The target is a phage gp6-like head-tail connector protein from Pseudomonadota.

Target sequence: MTTVTLEEAKLHMRVDHDEEDSYILGLIAAAETHVSMFLGDGLPDPMPAPVKAAVLLLVGDLYENRERQGDRTLTESTAYSMLLAPYRSMAVL

Starting nanobody, numbered sequentially along the chain: QVQLVESGGRLVQTGGSLRLSCAASGDLSGVQLLGWFRQAPGKEREFVAAILTRDDGPYYADSVAGRFTISRDNAKNTVALQMNSLKPEDTAIYYCAALVRDSRGYYEDYWGQGTQVTVSS

Predicted complex (target, then binder):
């Protein structure tokens, strides 16, 4: 189960149909897993707003950018990283 | 290229209020996040508040939730931060920032020069 809901993700991506619901659910799960691994100790519960913002940005990135590129990815952004920094485990530093 | 100019930082007393403004210009297509970060002396820069442009919803750091309000005026390409119930620990340089995804899918951060906010006891 994901903390970010399908409806929140669809709102963020501006999707107004149900044809991709299963795909989007997969992207949410992948994004939450990626953020969880970045933080090191799993996702905080309840999810803080900055963590939710980071997950939504990543879901949008995965939805829009299906061909991976090398440098200058979302997860390399300083602004993105600062959303997550207060929640990172010391073990991942 | 995006250019960001902050204004409004000044000295205020504990419990006071202050409104910061950020004017954004240049190529604003692709902005994903527009908001505020801050850096206190001797500390790392930290997130304060932002709007995710795709869903238009505000997001706040736990330390400021309920005291600060972010708003955006799309017609003027500005974002404002209303800061109420200010505390000495809010003392910092406040930076406006934009996270931009270009048409090729590459990301870039843009930062303003900063505006000093000082909260006296």
């Amino acid at each position: 189960m994901t903390t970010v809901t399908l409806e929140e993700a669809k709102l963020h991506m501006r999707v107004d149909h149900d044809e991709e619901d299963s795909y989007i659910l997969g992207l949410i799960a992948a994004a939450e897993t990626h953020v969880s691994m970045f933080l090191g100790d799993g996702l905080p519960d309840p999810m803080p707003a900055p963590v939710k913002a980071a997950v939504l940005l990543l879901v949008g990135d995965l939805y829009e950018n299906r061909e991976r590129q090398g440098d200058r990815t979302l997860t390399e952004s300083t602004a993105y990283s600062m959303l997550l920094a207060p929640y990172r485990s010391m073990a991942v530093l | 290229q995006v250019q960001l100019v902050e204004s409004g930082g000044r000295l205020v007393q504990t419990g006071g209020s202050l409104r910061l403004s950020c004017a954004a210009s240049g190529d604003l297509s692709g902005v994903q996040l527009l908001g505020w970060f801050r850096q206190a002396p001797g500390k790392e820069r930290e997130f304060v508040a932002a709007i995710l442009t795709r869903d238009d919803g505000p997001y706040y750091a736990d330390s400021v939730a309920g005291r600060f309000t972010i708003s955006r005026d799309n017609a003027k390409n500005t974002v404002a931060l209303q800061m109420n119930s200010l505390k000495p620990e809010d003392t910092a340089i406040y930076y406006c920032a934009a996270l931009v995804r270009d048409s090729r899918g590459y990301y870039e951060d843009y930062w303003g020069q900063g505006t000093q906010v000082t909260v006296s006891s």

Every structure and outcome here comes from a computed prediction of the interface, and none is measured.

## Mutant 1: position 108

We begin with serine in place of the binder's Glu108, a CDR3 residue that forms a salt bridge with target Arg72. The resulting nanobody is predicted to bind about as tightly as the parent, our best design so far, which we keep.

Serine hydrogen-bonds to the same arginine, while binder Arg101 gains a salt bridge to target Glu64. These new polar contacts may make up for the lost one.

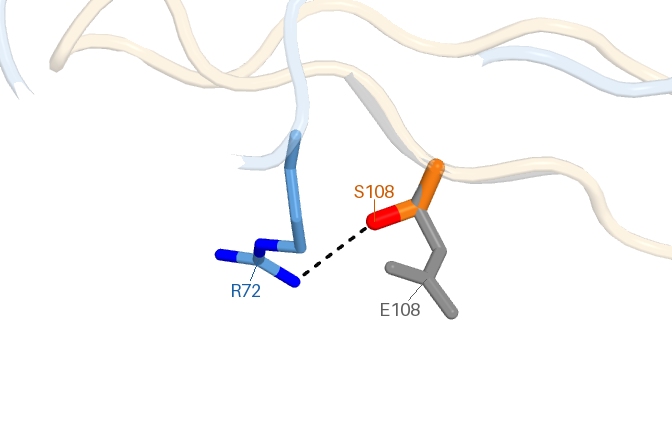
Serine in place of Glu108 beside target Arg72, with the old side chain gray, the new one orange and the target's residues blue. In every panel, a dashed line is a polar contact in that particular model; the text goes by what most predictions agree on, which may be fewer bonds.

## Mutant 2: position 109

Next door, we put asparagine in place of Asp109, which hydrogen-bonds to target Ser77 and the backbone of Thr78 and Ala79. With this edit, the modelled interaction is undermined, and the parent stays.

Asparagine keeps only the bond to Ala79. A carboxylate accepts hydrogen bonds through both oxygens, so it probably suits this cluster of donors better than an amide does.

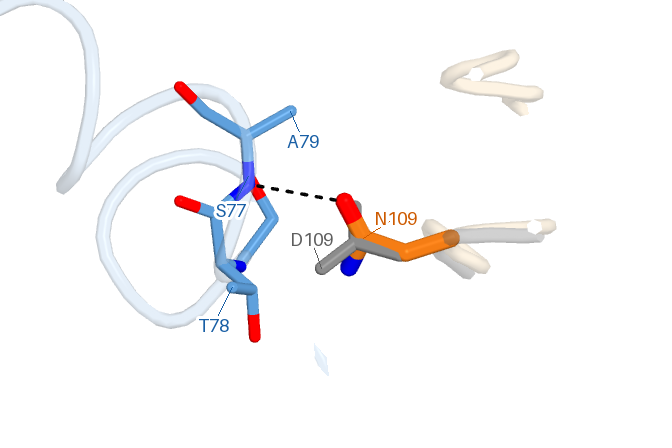
Asparagine in place of Asp109, with target Ser77, Thr78 and Ala79.

## Mutant 3: positions 55, 99 and 109

Now take tyrosine in place of Asp55, tyrosine in place of Leu99 and valine in place of Asp109. Asp55, in CDR2, touches target Leu11 and His12; in CDR3, Leu99 grazes target Leu57, Leu74 and Ser77, and Asp109 holds its hydrogen bonds. The prediction flags a possible large loss of affinity, so we drop all three.

No reliable pose emerges. Valine's side chain cannot make aspartate's hydrogen bonds, but either tyrosine could share the blame.

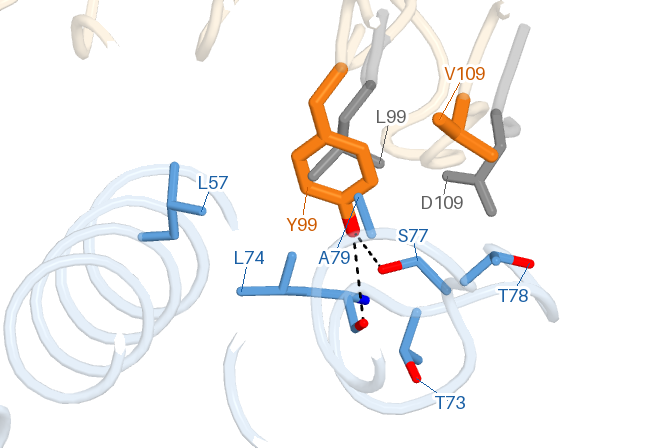
Tyrosine in place of Leu99 and valine in place of Asp109, with target Leu57, Leu74 and Ser77 to Ala79.

## Mutant 4: positions 31, 32 and 54

Here CDR1 gets alanine in place of Val31, which has no steady contact, and isoleucine in place of Gln32, which brushes target Leu57. CDR2 gets glycine in place of Arg54, which engages target His12, Arg14 and Glu64. The result is a tighter predicted binder, and it becomes the parent.

Ile32 rests against target Leu57, and Gly54 keeps only the backbone hydrogen bond to target Arg14. Added hydrophobic contact or a freer CDR2 could be helping; this mutant alone cannot tell us which.

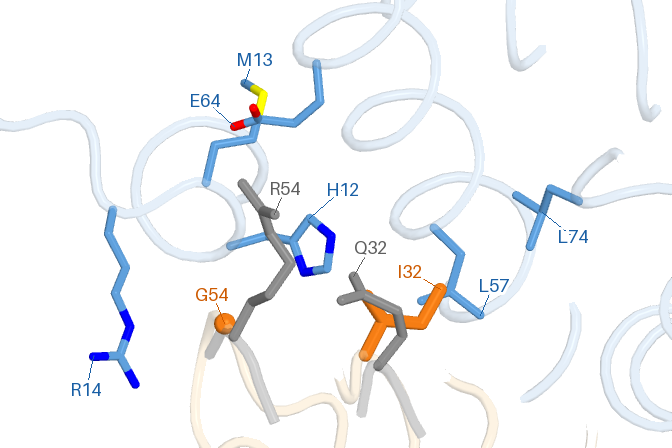
Glycine in place of Arg54 and isoleucine in place of Gln32, with target His12, Arg14, Leu57 and Glu64.

## Mutant 5: positions 52 and 107

We try phenylalanine in place of Leu52 and glutamine in place of Tyr107. The CDR2 leucine sits against target His12, Ala53, Leu56 and Leu57; the CDR3 tyrosine lies along target Asp61, Thr73 and Leu74. These edits weaken the computed interaction, and neither is kept.

Phenylalanine misses target Leu56, while glutamine hydrogen-bonds to target Asp61, as tyrosine does, but loses Thr73. A poorer shape match at either site could be responsible.

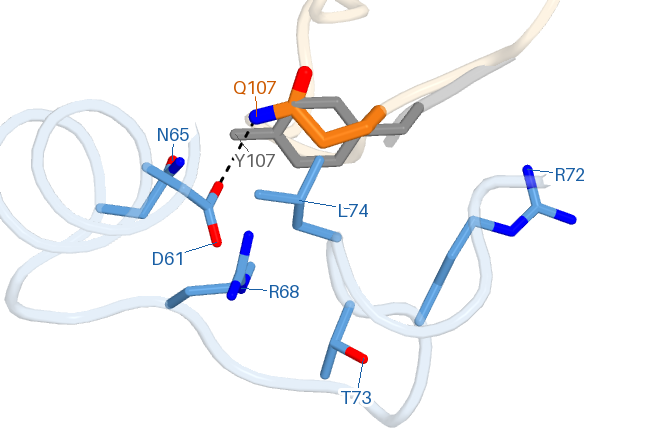
Glutamine in place of Tyr107, with target Asp61, Asn65, Thr73 and Leu74.

## Mutant 6: positions 52, 59 and 99

Consider tyrosine in place of Leu52, aspartate in place of Tyr59 and valine in place of Leu99. Tyr59, in CDR2, covers target Ala49, Lys52, Ala53 and Leu56, sharing a helix with binder Leu52, while Leu99 meets target Ser77. The forecast is a possible steep fall in affinity, and the parent stands.

The pose is too uncertain to read. Putting a charge on that largely nonpolar surface is a plausible cause, though it is not isolated.

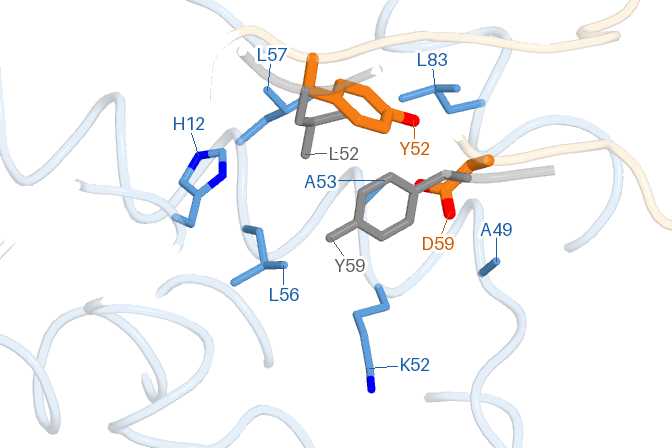
Tyrosine in place of Leu52 and aspartate in place of Tyr59, with target Ala49, Lys52, Ala53, Leu56 and Leu57.

## Mutant 7: position 54

What about arginine in place of Gly54, whose only contact is its backbone bond to target Arg14? This reversal gives a looser predicted binder, so glycine stays.

Arginine regains target His12 and the salt bridge to Glu64, so the contacts don't explain the loss. Perhaps confining and desolvating the long side chain costs more than it returns. We now have direct support for glycine contributing to mutant 4.

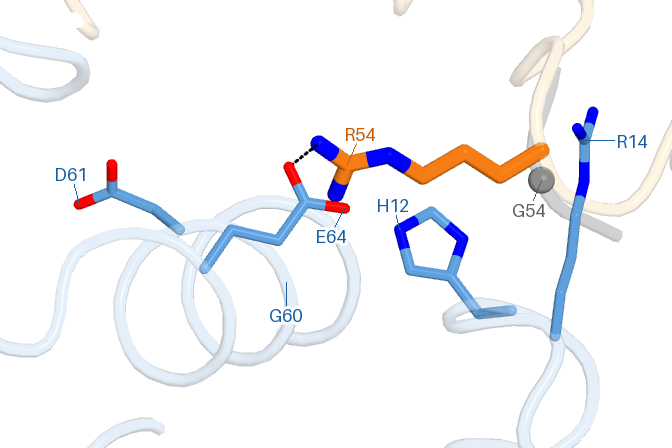
Arginine in place of Gly54, with target His12, Arg14 and Glu64.

## Mutant 8: position 55

Next is serine in place of Asp55, which leans on target Leu11 and His12. The edit undermines the predicted interaction, and we leave it behind.

Serine hardly reaches Leu11, and binder Thr53, Gly54 and Asp56 all lose their bonds to target Arg14. Aspartate may therefore help hold the whole loop beside that positive residue.

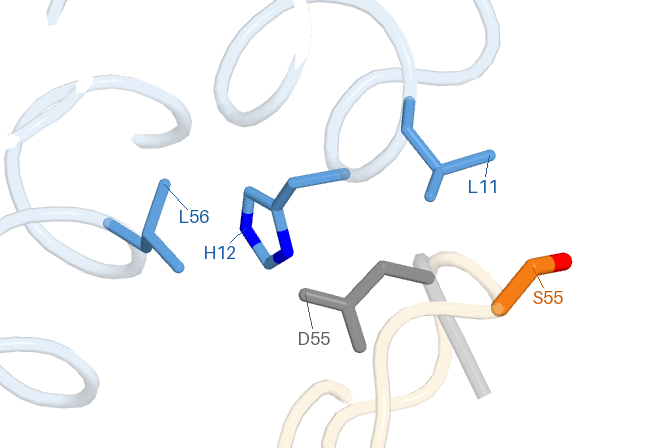
Serine in place of Asp55, with target Leu11, His12 and Leu56.

## Mutant 9: positions 99, 106 and 109

In CDR3, we put glycine in place of Leu99, lysine in place of Tyr106 and leucine in place of Asp109. Tyr106 contacts target Asp71 and Arg72, and the other two converge on target Ser77. The computation signals a possible major affinity loss, so the parent remains.

There is no dependable pose. Losing Asp109's hydrogen bonds would fit mutant 2, but the other edits may matter too.

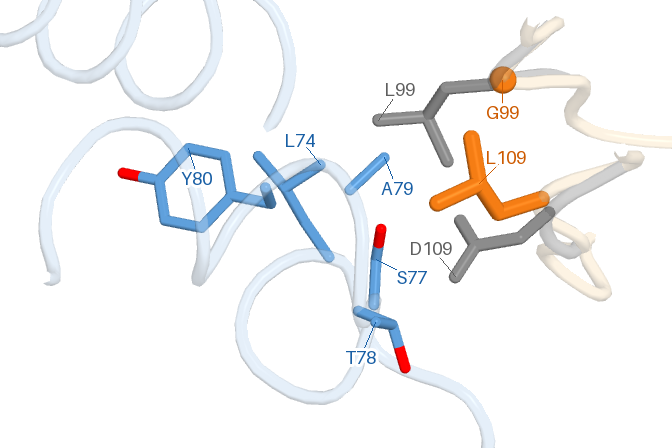
Leucine in place of Asp109 and glycine in place of Leu99, laid onto the parent's pose, with target Leu74 and Ser77 to Tyr80.

## Mutant 10: position 59

Now comes arginine in place of Tyr59, the ring lying on target Ala49, Lys52, Ala53 and Leu56. This nanobody is expected to bind more loosely than the parent, and we set it aside.

It docks differently, with Arg59 against target Pro86 and Tyr87. The aromatic ring probably helps locate the binder on the helix in a way a flexible, charged chain cannot.

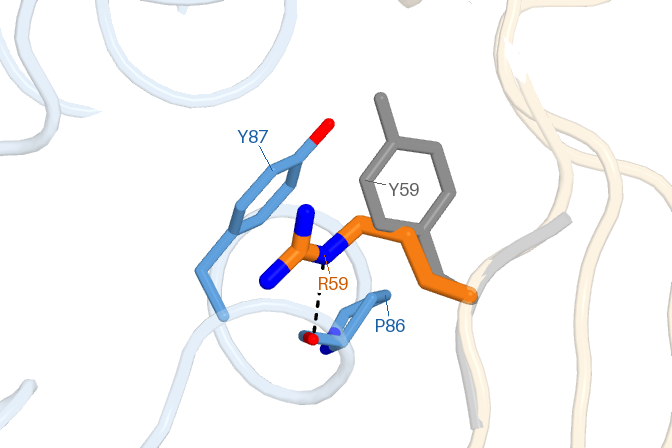
Arginine in place of Tyr59, with the parent laid onto the new pose beside target Pro86 and Tyr87.

## Mutant 11: positions 32 and 55

We pair valine in place of Ile32, which contacts target Leu57, with serine in place of Asp55, which contacts target Leu11 and His12. Together they weaken the modelled interaction, and the parent is unchanged.

Valine still reaches Leu57, but serine only skims its partners, and binder Gly54 and Asp56 again let go of target Arg14. The resemblance to mutant 8 points toward serine.

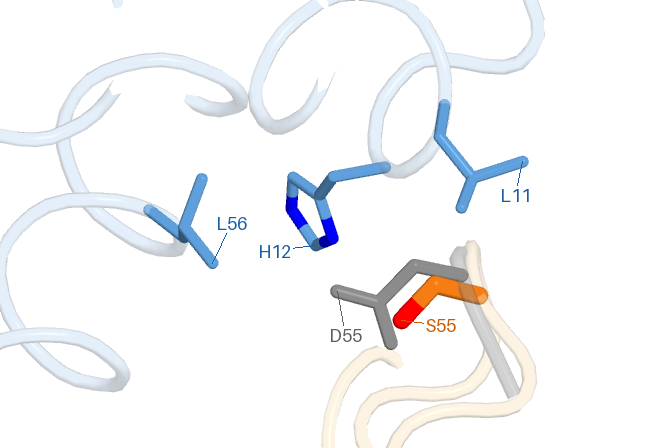
Serine in place of Asp55, near target Leu11, His12 and Leu56.

## Mutant 12: positions 55, 101 and 105

This one has tyrosine in place of Asp55, lysine in place of Arg101 and asparagine in place of Gly105. Asp55 sits on target Leu11 and His12; in CDR3, Arg101 hydrogen-bonds to target Asn65, which Gly105 grazes. The prediction flags a possible affinity loss, and we keep none of them.

Asparagine bonds to Asn65 as lysine gives up that bond. Tyrosine shifts onto target Arg14, which loses its bonds to binder Gly54 and Asp56. A disturbed CDR2 is again a reasonable suspect.

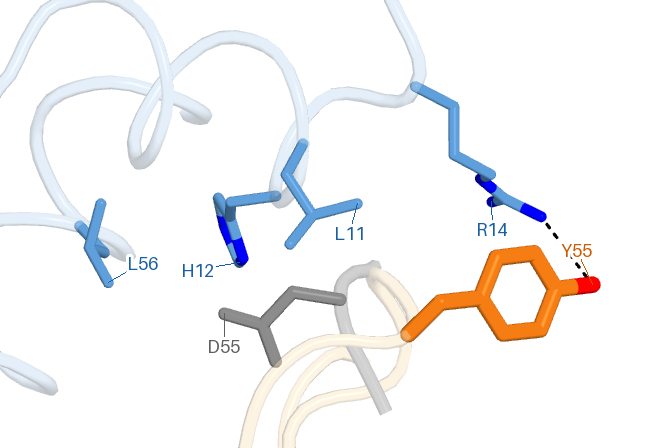
Tyrosine in place of Asp55, with target Leu11, His12, Arg14 and Leu56.

## Mutant 13: position 32

Here, on its own, is valine in place of Ile32, the neighbor of target Leu57. Predicted binding is about as tight as before, and the parent stays.

Valine maintains the contact, so isoleucine's extra carbon seems dispensable. That strengthens the case against serine in mutant 11.

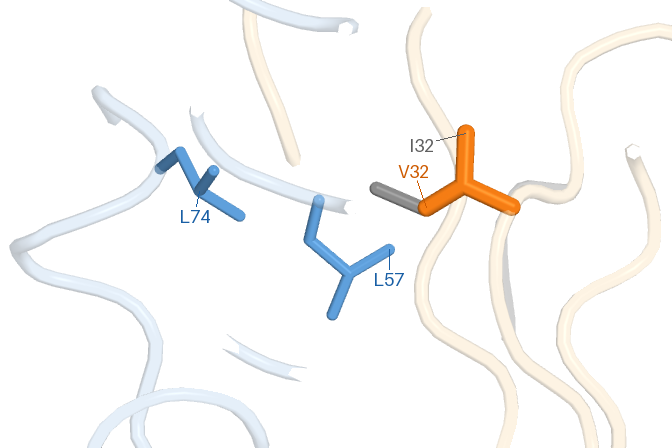
Valine in place of Ile32, with target Leu57 and Leu74.

## Mutant 14: position 57

We turn to leucine in place of the binder's Gly57, a CDR2 residue with no steady target contact. This edit reinforces the computed interaction and gives us a new parent.

The leucine just brushes target Leu11, while binder Leu52 loses target His12 and binder Asp56 loses its salt bridge to target Arg14. These contacts hardly explain a gain; a little hydrophobic cover or a stiffer loop might.

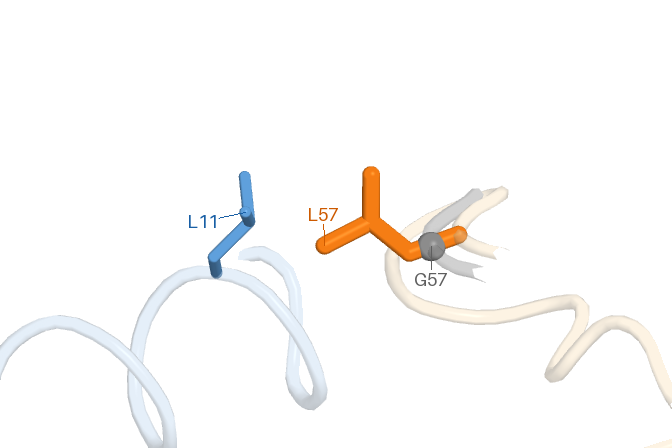
Leucine in place of binder Gly57, beside target Leu11.

## Mutant 15: positions 52, 99 and 107

Take phenylalanine in place of Leu52, tryptophan in place of Leu99 and threonine in place of Tyr107. Leu52 meets target Ala53, Leu56 and Leu57, Leu99 meets target Ser77, and Tyr107 spans target Asp61, Thr73 and Leu74. The forecast is a possible large drop in affinity, so we retain the parent.

No pose can be trusted. The larger rings may crowd the interface while threonine leaves a gap, but we cannot separate those effects.

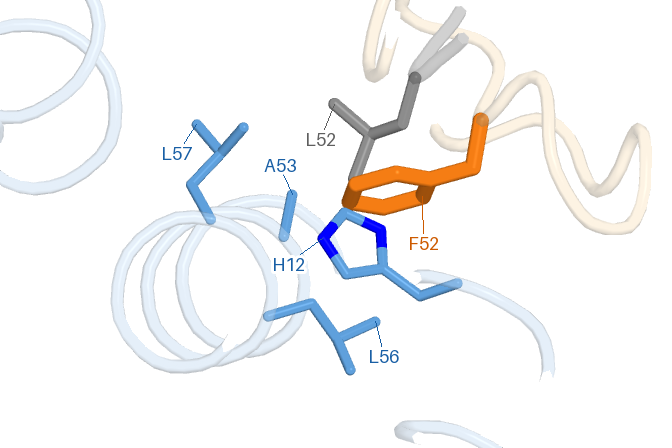
Phenylalanine in place of Leu52, with target His12, Ala53, Leu56 and Leu57.

## Mutant 16: positions 33, 106 and 107

Next we have glutamate in place of Leu33, arginine in place of Tyr106 and leucine in place of Tyr107. Leu33, in CDR1, skims target Leu57 and Leu83, Tyr106 rests on target Arg72, and Tyr107 covers target Asp61, Thr73 and Leu74. The outcome is a far looser predicted binder, which we discard.

Arg106 keeps target Arg72, but Leu107 retains only target Leu74, and Glu33 presses against target Leu57 and Ala79. Both the lost tyrosine contacts and a charge among nonpolar residues could be costly.

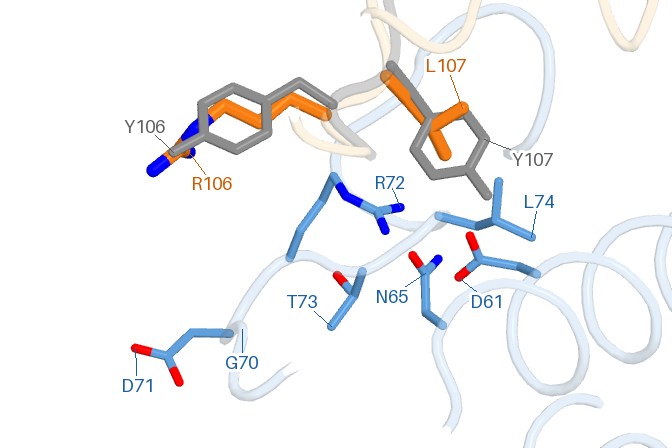
Leucine in place of Tyr107 and arginine in place of Tyr106, with target Asp61, Arg72, Thr73 and Leu74.

## Mutant 17: positions 54 and 108

We combine arginine in place of Gly54, whose backbone bonds to target Arg14, with serine in place of Glu108, now only grazing target Arg72. The pair severely undermines the modelled interaction, and the parent stands.

Arginine bridges to target Glu64 and serine bonds to target Arg72, though binder Leu52 loses target Leu56. Mutant 7 makes arginine the likelier culprit, but the contacts don't account for so large a loss.

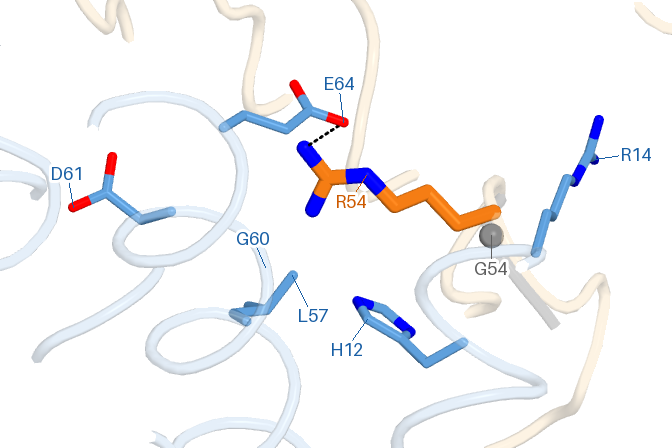
Arginine in place of Gly54, with target His12, Arg14, Gly60 and Glu64.

## Mutant 18: positions 32 and 108

Now try glutamine in place of Ile32, which lies against target Leu57, and serine in place of Glu108, at the fringe of target Arg72. The computation signals a possible affinity gain, and this becomes the parent.

Glutamine scarcely touches Leu57, and serine has no steady partner. CDR3 rearranges its contacts: Leu99 moves from target Ser77 to target Leu57, Arg101 meets target Glu64, and Arg104 makes a backbone hydrogen bond to target Arg68, although Tyr107 loses its hydrogen bond to target Asp61. The benefit may come from that resettling, and neither edit can claim it alone.

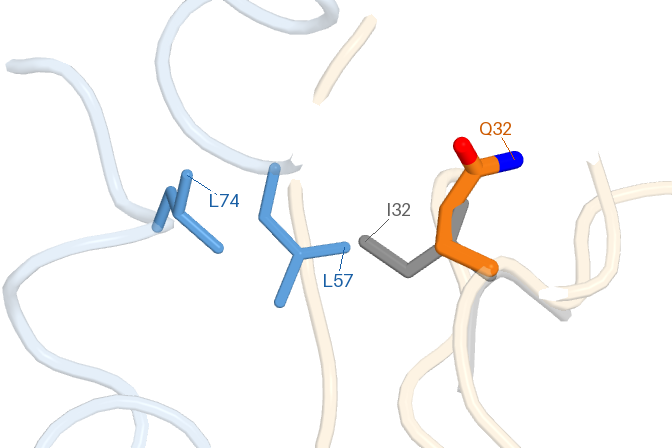
Glutamine in place of Ile32, with target Leu57 and Leu74.

## Mutant 19: positions 54, 55 and 106

Consider arginine in place of Gly54, serine in place of Asp55 and asparagine in place of Tyr106. Gly54 bonds to target Arg14, Asp55 touches target Leu11, and Tyr106 now lies on target Arg68 and Thr73. The nanobody is predicted to bind more loosely, so we keep the parent.

Arginine recovers target Glu64, serine keeps target Leu11, and asparagine bonds to the backbone of target Asp71 and Arg72. Meanwhile, binder Leu99, Arg104 and Gly105 lose contacts. The edits at 54 and 55 are each unfavorable alone and probably contribute here; asparagine's effect is unresolved.

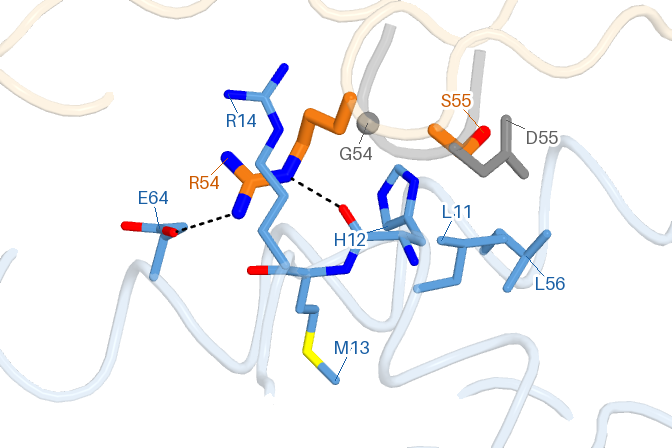
Arginine in place of Gly54 and serine in place of Asp55, with target Leu11 to Arg14 and Glu64.

## The overall design

The best design is mutant 18, with a confidently modelled interface and far better predicted binding than the start. It carries alanine in place of Val31, glycine in place of Arg54, leucine in place of Gly57 and serine in place of Glu108, with position 32 back at glutamine.

Final sequence: QVQLVESGGRLVQTGGSLRLSCAASGDLSGAQLLGWFRQAPGKEREFVAAILTGDDLPYYADSVAGRFTISRDNAKNTVALQMNSLKPEDTAIYYCAALVRDSRGYYSDYWGQGTQVTVSS

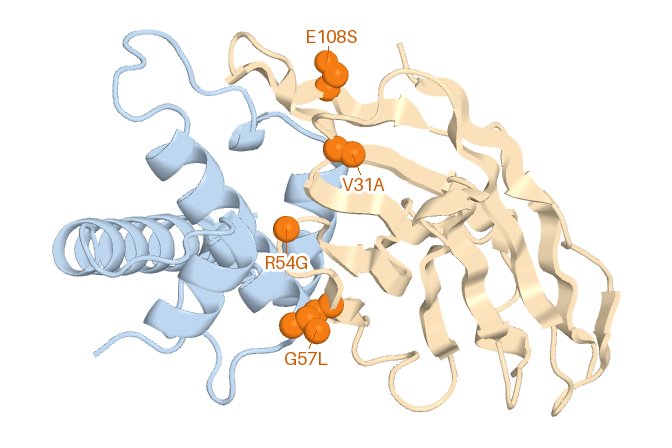
The whole final complex, with the target pale blue, the binder pale orange and the side chains that differ from the start as orange spheres.

## What this target wants

The predictions favor well-fitted hydrophobic side chains on the target's helices. Binder Leu52 and Tyr59 cover the patch around target Ala53 and Leu56, and binder Leu99 joins at target Leu57. Position 59 appears to prefer its aromatic ring to a charge. Every mutant replacing Leu52 or Leu99 fares worse, though always with other edits present. Framework residues Phe37, Arg45, Phe47 and Trp111 cover target Pro50, Ala79, Met82 and Leu83, but no edit tests them.

In CDR3, the predictions favor aspartate at 109, accepting hydrogen bonds from target Ser77 to Ala79, where even asparagine falls short. They also favor tyrosine at 107 across target Asp61, Thr73 and Leu74, on the evidence of combined edits. Near target Leu11 to Arg14, they favor a CDR2 with glycine at 54, aspartate at 55 and leucine at 57. Binder positions 32 and 108 are more forgiving.

The modelled results argue against new charges on the nonpolar patches, bulkier rings at binder positions 52 and 99, and arginine at 54. That arginine adds a salt bridge each time it returns, yet predicted binding falls each time, so an extra contact is not enough reason to keep an edit.